Interviewer: Which surface of the target does the binder cover?

Designer: The target is a CopG family transcriptional regulator from Pseudomonadota. The binder, a 68-residue miniprotein, covers an exposed strand, a neighboring helix and the aromatic-rich C-terminal tail. All structures and binding effects here are model predictions, and experiments might show otherwise.

Interviewer: The target sequence is: MATDDKRKSGGGKLSRSETVTVRLDPKLRYLAELAARKQRRTLSSYIEWAIEESLNAVVIEEDKIFDGKNNLSVAGAASSLWDVDEPDRFVKLAIRYSDMLTHEEQILWKLIRENGLLWHGKYSNNTSGEWVWRVEEESLNVEYLREYWEAFKAVANGKAKKDTLPTWFKNPPAF

The starting binder is: LEELKGMTLVEILEHFGLHANFDPETGEYHISYETQRRLLRALGYTDAETDAMLARDRAKYPGDDDNQ

Backbone model:
């Protein structure tokens, strides 16, 4: 495996399991312990398995053509939504399912999609000379988004001023 | 220009009473040539400066010809 631990030049910064502390209803926890024993696995393993199975049941995109026969689940969408890099992961979600964004995430998305610095634009080939950018993954200058990611989040949360964001005059277009 | 710091391009246009057209079907923002010119004129550039700046930018961003 290639190391990607660039900042510290030490061991891999691979995705690893994260520890989450949850409070469970005592009855639910007891029954989960019994179920785990029945399946011959640890409680932690059982919980992870149960979560994974439940992702198959949660619909993220409704099939309106065949009355739900071809609904897309969260599990089914995983390859289009997951990315190890938080900025890239956010944009994948926002482009595909903007209605799932929280209020704060909607503010963040507006700052990003309306910031022409982040998108590869072009001049239309018609005689009008329009400047056009499309909000799509292939148009995103992801390196600029990653560079300013913490600034974007801080501004969206009201914890920093907008003037910490990049300005459109720094790079083309000149207009 | 200090008041424009940190604004998105869409916000800057609106500051001067202009707009970018957003097409929700395609996900595209469009800024007409006339809007580009009006923005540069509002920022204080002359017609000649505006034309030179827009020509320079078009040379920097030769796009695919998506209408041909």
């Amino acid at each position: 495996m290639a190391t990607d631990d660039k900042r510290k030049s030490g061991g891999g910064k691979l995705s690893r399991s994260e520890t989450v502390t949850v409070r469970l209803d005592p009855k639910l926890r007891y029954l989960a312990e019994l179920a785990a024993r029945k399946q011959r696995r640890t409680l932690s393993s059982y919980i992870e398995w149960a979560i994974e199975e439940s992702l198959n049941a949660v619909v993220i995109e409704e099939d309106k053509i065949f009355d739900g026969k071809n609904n897309l689940s969260v599990a089914g969408a995983a390859s289009s939504l997951w990315d190890v890099d938080e900025p890239d992961r956010f944009v994948k979600l926002a482009i595909r399912y903007s209605d799932m964004l929280t209020h704060e995430e909607q503010i963040l998305w507006k700052l990003i999609r309306e910031n022409g610095l982040l998108w590869h634009g072009k001049y239309s080939n018609n005689t009008s000379g329009e400047w056009v950018w499309r909000v799509e993954e292939e148009s995103l200058n992801v390196e600029y988004l990653r560079e300013y990611w913490e600034a974007f989040k801080a501004v969206a949360n009201g914890k920093a001023k907008k003037d910490t964001l990049p300005t459109w005059f720094k790079n083309p277009p000149a207009f | 220009l200090e008041e424009l710091k940190g604004m998105t391009l869409v916000e800057i246009l609106e500051h001067f009473g202009l707009h970018a057209n957003f097409d929700p079907e395609t996900g595209e923002y469009h800024i007409s040539y006339e809007t580009q010119r009006r923005l540069l004129r509002a920022l204080g550039y002359t017609d000649a400066e505006t034309d030179a700046m827009l020509a320079r930018d078009r040379a920097k961003y030769p796009g695919d010809d998506d209408n041909q």

How do we follow the designs?

Designer: Each is compared with the baseline, the best design so far. Residues numbered up to 68 here are the binder's, and those above 100 are the target's.

Interviewer: What happens with tyrosine in place of His30, phenylalanine in place of Tyr33 and serine in place of Gln68?

Designer: His30, on a binder strand, hydrogen-bonds to the target's Glu130 and rests against Val132. Tyr33 only grazes the target, and Gln68 has no lasting contact. The calculation strongly disfavors this design, and no reliable pose emerges. Losing the histidine's bond may matter, but the mutations can't be separated.

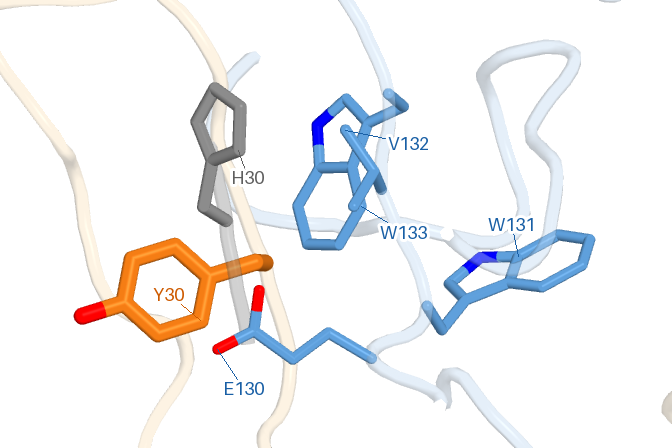
Tyrosine in place of His30 near Glu130 and Val132, with the old side chain gray, the new one orange and target residues blue. These views use one predicted model apiece and draw its polar contacts as dashes; the text follows the consensus of the predictions, so the two can differ.

Interviewer: And arginine in place of His30, alone?

Designer: Giving up that same histidine is predicted to destabilize the complex. Arginine makes a salt bridge with Glu130 and still touches Val132, while Thr8 loses the target's Leu111. An exposed charge pair may gain too little to pay for ordering a long side chain.

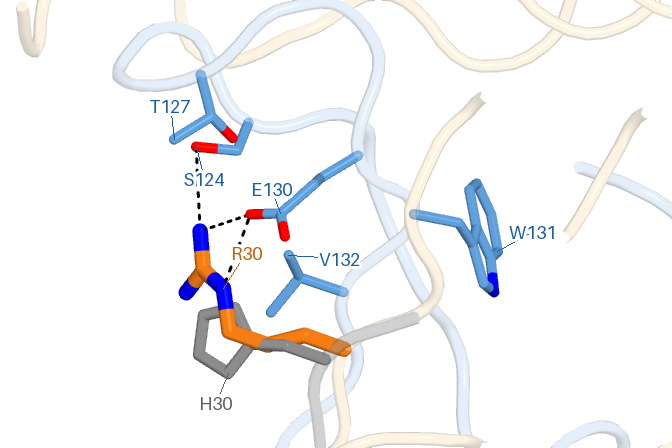
Arginine in place of His30, beside Glu130 and Val132.

Interviewer: What about phenylalanine in place of Leu9?

Designer: Leu9, in the first helix, lies against Trp133 and Trp168, with a backbone hydrogen bond to Glu114. The mutation is disfavored by the calculation. The ring also reaches Phe175, but Val10 loses Trp133 and Tyr29 loses its bond to Arg113, suggesting that the bulk displaces neighbors.

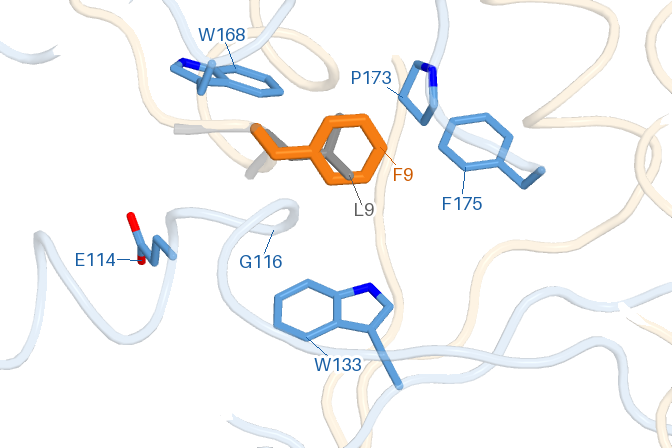
Phenylalanine in place of Leu9, among Trp133, Trp168 and Phe175.

Interviewer: Leucine in place of Glu28?

Designer: Glu28, on the binder strand, touches Val132 and forms a salt bridge with Arg134. The predicted destabilization is large, leaving no dependable pose. Leucine cannot pair with arginine, so that bridge probably helps hold the strands together.

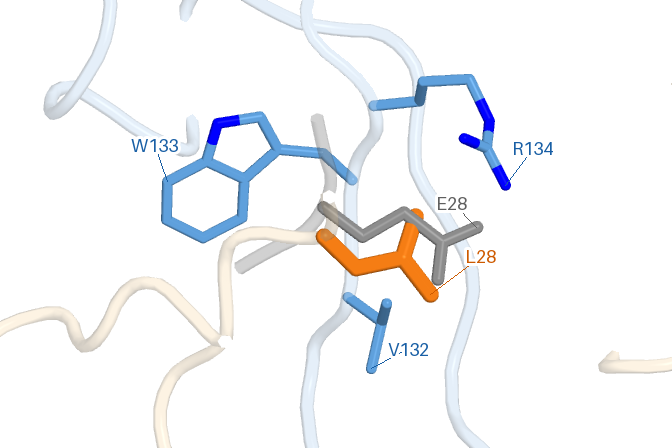
Leucine in place of Glu28, near Val132 and Arg134.

Interviewer: How does methionine in place of Gln36 fare?

Designer: Gln36, in the second helix, hydrogen-bonds to the backbone of Gly129 and leans on Phe175. Methionine is heavily disfavored by the calculation, and the binder's placement becomes uncertain. It has similar reach but no hydrogen-bond donor, which likely matters here.

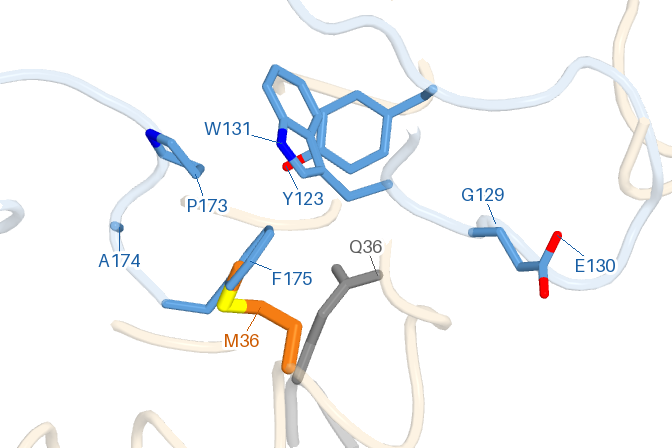
Methionine in place of Gln36, overlaid on the baseline pose near Gly129 and Phe175.

Interviewer: Take leucine in place of Ile12, alanine in place of Leu54 and tyrosine in place of Asp64.

Designer: Ile12, in the first helix, contacts Trp168. Leu54 brushes Phe175 from the third helix, and Asp64 brushes Lys122 from a loop. Together the mutations are predicted to destabilize the complex greatly. Without a trustworthy pose, the cause stays open.

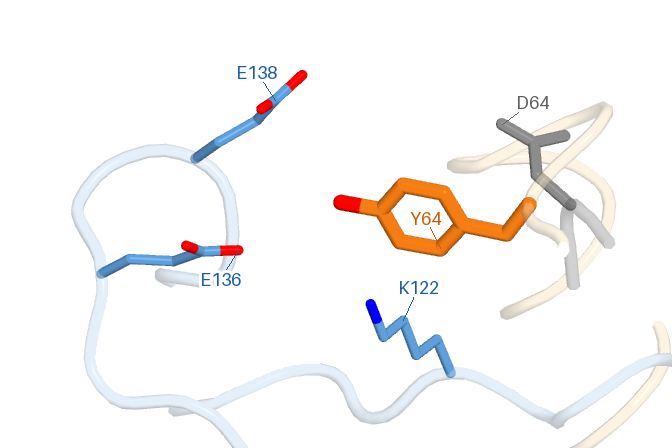
Tyrosine in place of Asp64, near Lys122, Glu136 and Glu138.

Interviewer: And tyrosine in place of Ile12, isoleucine in place of Leu54 and glutamine in place of Asp64?

Designer: The same contacts are at stake, and the calculation strongly disfavors this set too, again without a settled pose. Both designs replace Ile12, whose shape may suit Trp168, but both also alter the other two positions.

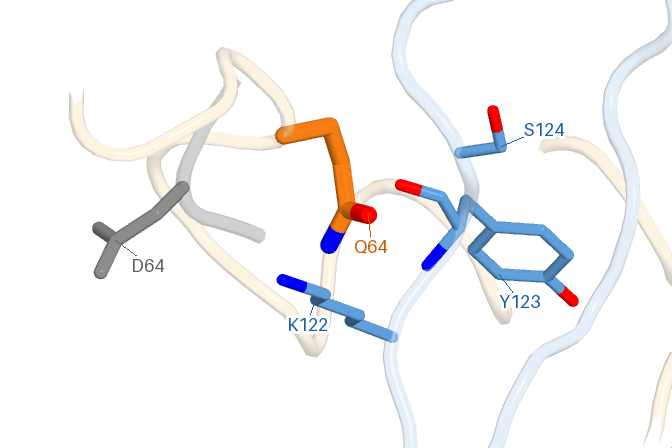
Glutamine in place of Asp64, overlaid on the baseline pose near Lys122 and Tyr123.

Interviewer: What of leucine in place of Gly6, alanine in place of Glu11 and glutamate in place of Asp65?

Designer: Gly6, in a loop, skims the target from Lys162 to Thr167. Glu11 forms a salt bridge with Lys162, though it sits near the like-charged Glu114. Asp65 hardly meets Asn125. A large destabilization is predicted, with no convincing pose. Crowding at the glycine or loss of the bridge could each contribute.

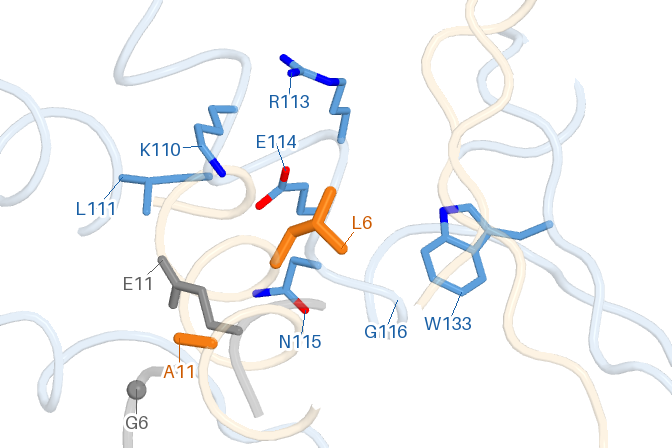
Leucine in place of Gly6 and alanine in place of Glu11, overlaid on the baseline pose near Leu111 and Glu114.

Interviewer: Consider valine in place of Asp57, histidine in place of Asp65 and proline in place of Asp66.

Designer: Asp57, in the third helix, touches Tyr123, Pro173 and Ala174, and hydrogen-bonds to the Ala174 backbone. The other two scarcely touch the target around Asn125. This design is disfavored by the calculation, and its pose is too uncertain to interpret.

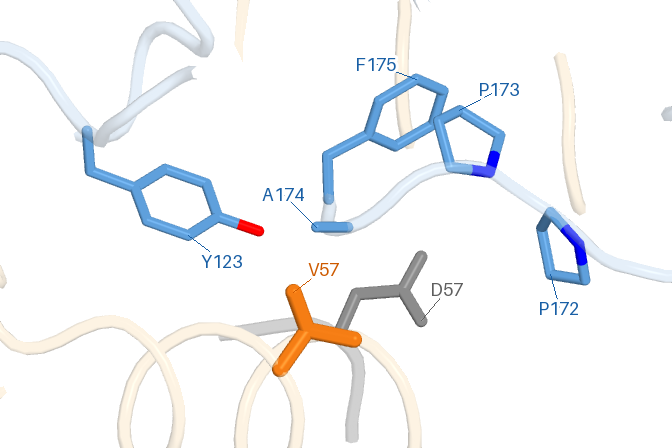
Valine in place of Asp57, near Tyr123, Pro173 and Ala174.

Interviewer: And valine in place of Asp57 by itself?

Designer: That puts only this aspartate's contacts in play, and it is predicted to destabilize the complex. Valine sits against Tyr123 and Phe175 but cannot hydrogen-bond through its side chain. The target's tail probably needs a polar partner here.

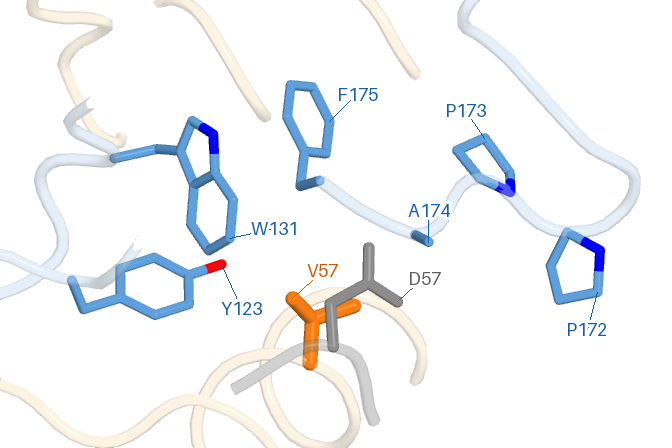
Valine in place of Asp57, beside Tyr123 and Phe175.

Interviewer: What about glutamate in place of Ala48, asparagine in place of Asp57 and glutamine in place of Tyr61?

Designer: Ala48 has no regular contact, Asp57 bonds to Ala174, and Tyr61 lies against Tyr123 and Trp131 from a loop. The calculation favors this design, so all three mutations enter the baseline. Asn57 hydrogen-bonds to the backbone of Phe175, Gln61 to that of Tyr123, and Leu40 gains Pro173. Glu48 makes no steady contact. Neutral amides plausibly suit these exposed backbone groups, though no mutation can be credited individually.

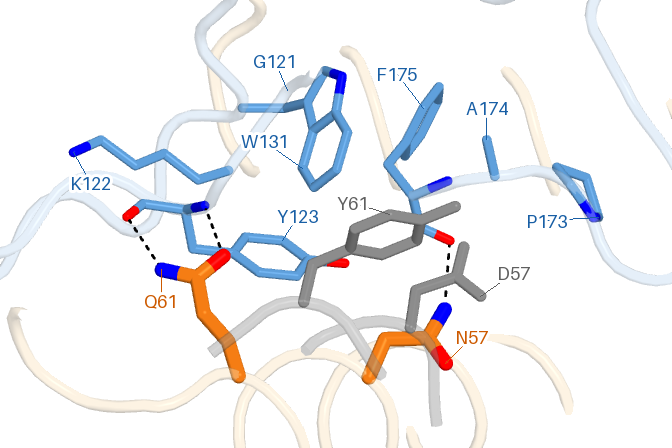
Asparagine in place of Asp57 and glutamine in place of Tyr61, near Tyr123 and Phe175.

Interviewer: On that baseline, phenylalanine in place of Leu9 with leucine in place of Met53?

Designer: Leu9 now touches Gly116, Trp133, Trp168 and Phe175, while Met53 grazes Pro172 and Pro173 from the third helix. The pair is predicted to destabilize the complex severely. Leu53 settles against Pro172, but Phe9 lacks the Trp168 contact and Thr8 loses Asn115. That fits the ring being too bulky, although Leu53 may share responsibility.

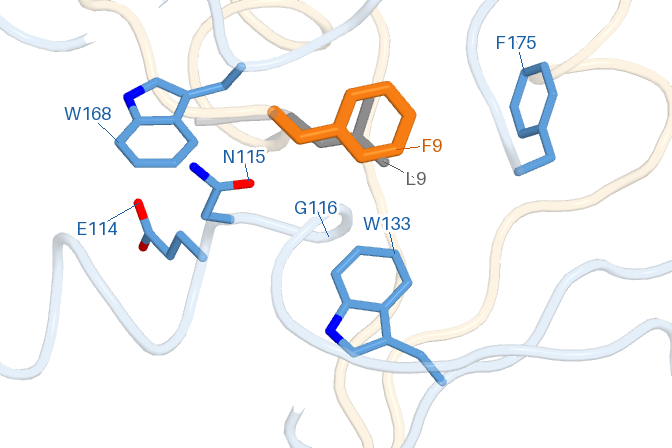
Phenylalanine in place of Leu9, near Gly116, Trp133 and Trp168.

Interviewer: What does arginine in place of His30 do in this setting?

Designer: His30 still bonds to Glu130 and touches Val132. This time the calculation is essentially indifferent, and the baseline keeps histidine. Arginine again forms the salt bridge, so in neither setting does that bring a predicted gain.

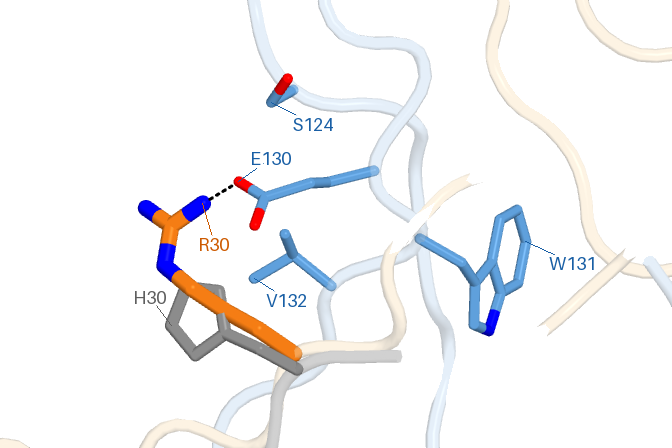
Arginine in place of His30, near Glu130, Trp131 and Val132.

Interviewer: Glutamate in place of Gln36, with phenylalanine in place of Gln61?

Designer: Gln36 bonds to the Gly129 backbone and touches Trp131 and Phe175. Gln61 bonds to the Tyr123 backbone and touches Lys122. The design is strongly disfavored by the calculation. Glu36 bonds to Tyr123 instead, Phe61 lies against Tyr123, Trp131 and Ala174, and Asn57 loses its bond to Phe175. Like methionine, glutamate lacks the amide donor, which may help explain the rearrangement, but Phe61 could also drive it.

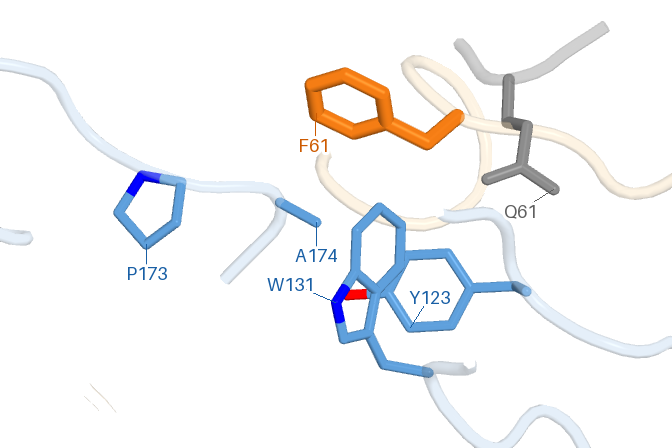
Phenylalanine in place of Gln61 near Tyr123 and Trp131, with the old binder overlaid on the new pose.

Interviewer: How about alanine in place of Gly6?

Designer: The glycine makes only glancing contact around Lys162 and Asp163. Adding a methyl group is predicted to destabilize the complex substantially. Ala6 meets Asp163, Lys5 shifts from Asp163 to Phe169, and Thr8 loses Leu111 and Glu114. The loop probably needs glycine's small size or backbone freedom, consistent with the earlier design carrying leucine here.

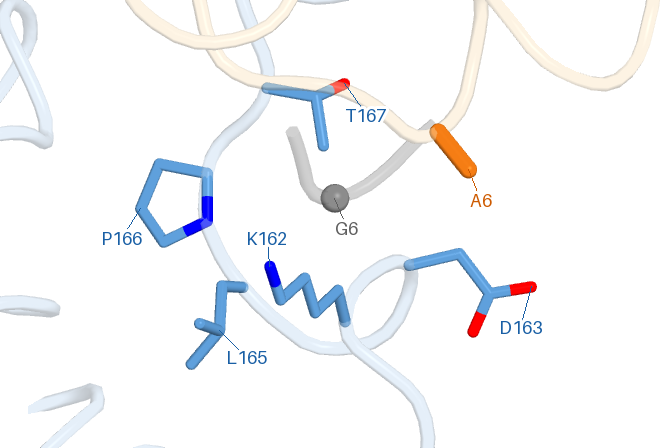
Alanine in place of Gly6, near Lys162, Asp163 and Pro166.

Interviewer: And alanine in place of Leu39?

Designer: Leu39 reaches from the second helix to Trp168 and Phe175. The calculation disfavors the mutation by a wide margin. Alanine keeps neither contact, Val10 loses Trp133, and Asn57 stops packing against Phe175. Shortening the side chain likely leaves a gap in the hydrophobic center.

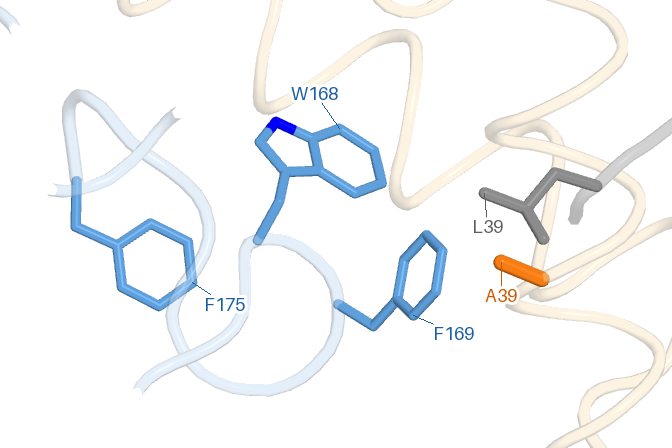
Alanine in place of Leu39, near Trp168, Phe169 and Phe175.

Interviewer: What happens with asparagine in place of Gly27?

Designer: Gly27, on the binder strand, shares a backbone hydrogen bond with Val135. Asparagine is predicted to stabilize the complex and joins the baseline. It keeps that bond and adds one from its side chain to the Val135 backbone, possibly securing the end of the strand pairing.

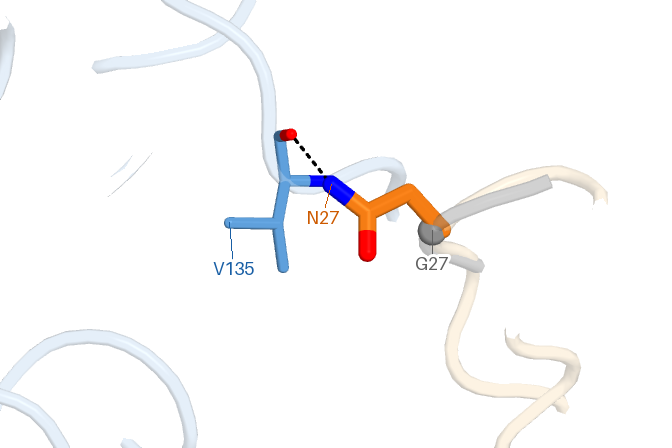
Asparagine in place of Gly27, beside Val135.

Interviewer: And methionine in place of Leu1, with alanine in place of Gly63?

Designer: Both sit in loops, with no persistent target contact in this baseline. The pair is favored by the calculation and carried forward. Neither new residue gains a steady contact, so the interface doesn't explain the result.

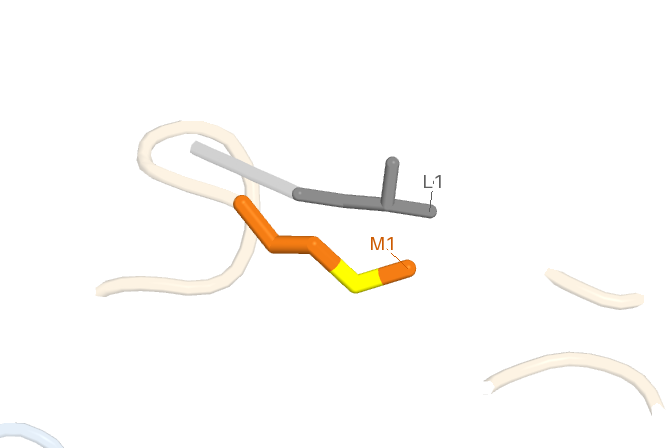
Methionine in place of Leu1, with no target residue close enough to draw.

Interviewer: Which design is best overall?

Designer: That one, which the calculation favors far above the start, with a confidently predicted interface. It carries Met1, Asn27, Glu48, Asn57, Gln61 and Ala63, though Asn27's extra hydrogen bond is not evident in this model. Its sequence is: MEELKGMTLVEILEHFGLHANFDPETNEYHISYETQRRLLRALGYTDEETDAMLARNRAKQPADDDNQ

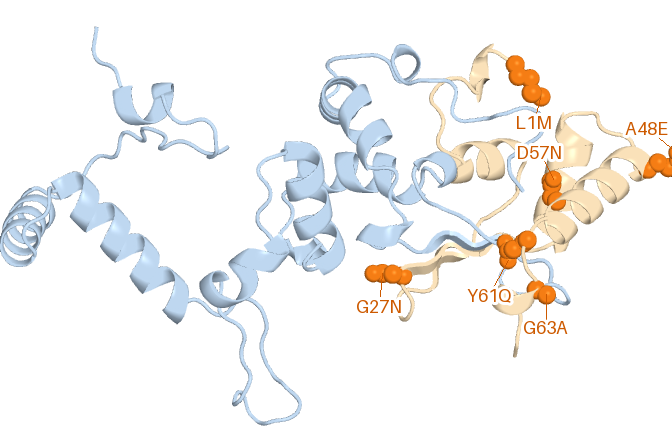
The final complex, with the target pale blue, the binder pale orange and side chains that differ from the start as orange spheres.

Interviewer: So what does this target want from a binder?

Designer: The predictions favor a strand, binder positions 27 to 31, paired with the target's Trp131 to Val135. It carries asparagine at 27, glutamate at 28 for Arg134, tyrosine at 29 for Arg113, and histidine at 30 for Glu130. They favor leucines at 9 and 39 against the aromatic patch of Trp133, Trp168 and Phe175. Around that patch, they favor amides bonding to target backbone: Gln36 to Gly129 and, supported only as part of a set, Asn57 to Phe175 and Gln61 to Tyr123.

They argue against replacing Gly6, enlarging Leu9, shrinking Leu39, or putting hydrophobic side chains at 28, 36 or 57.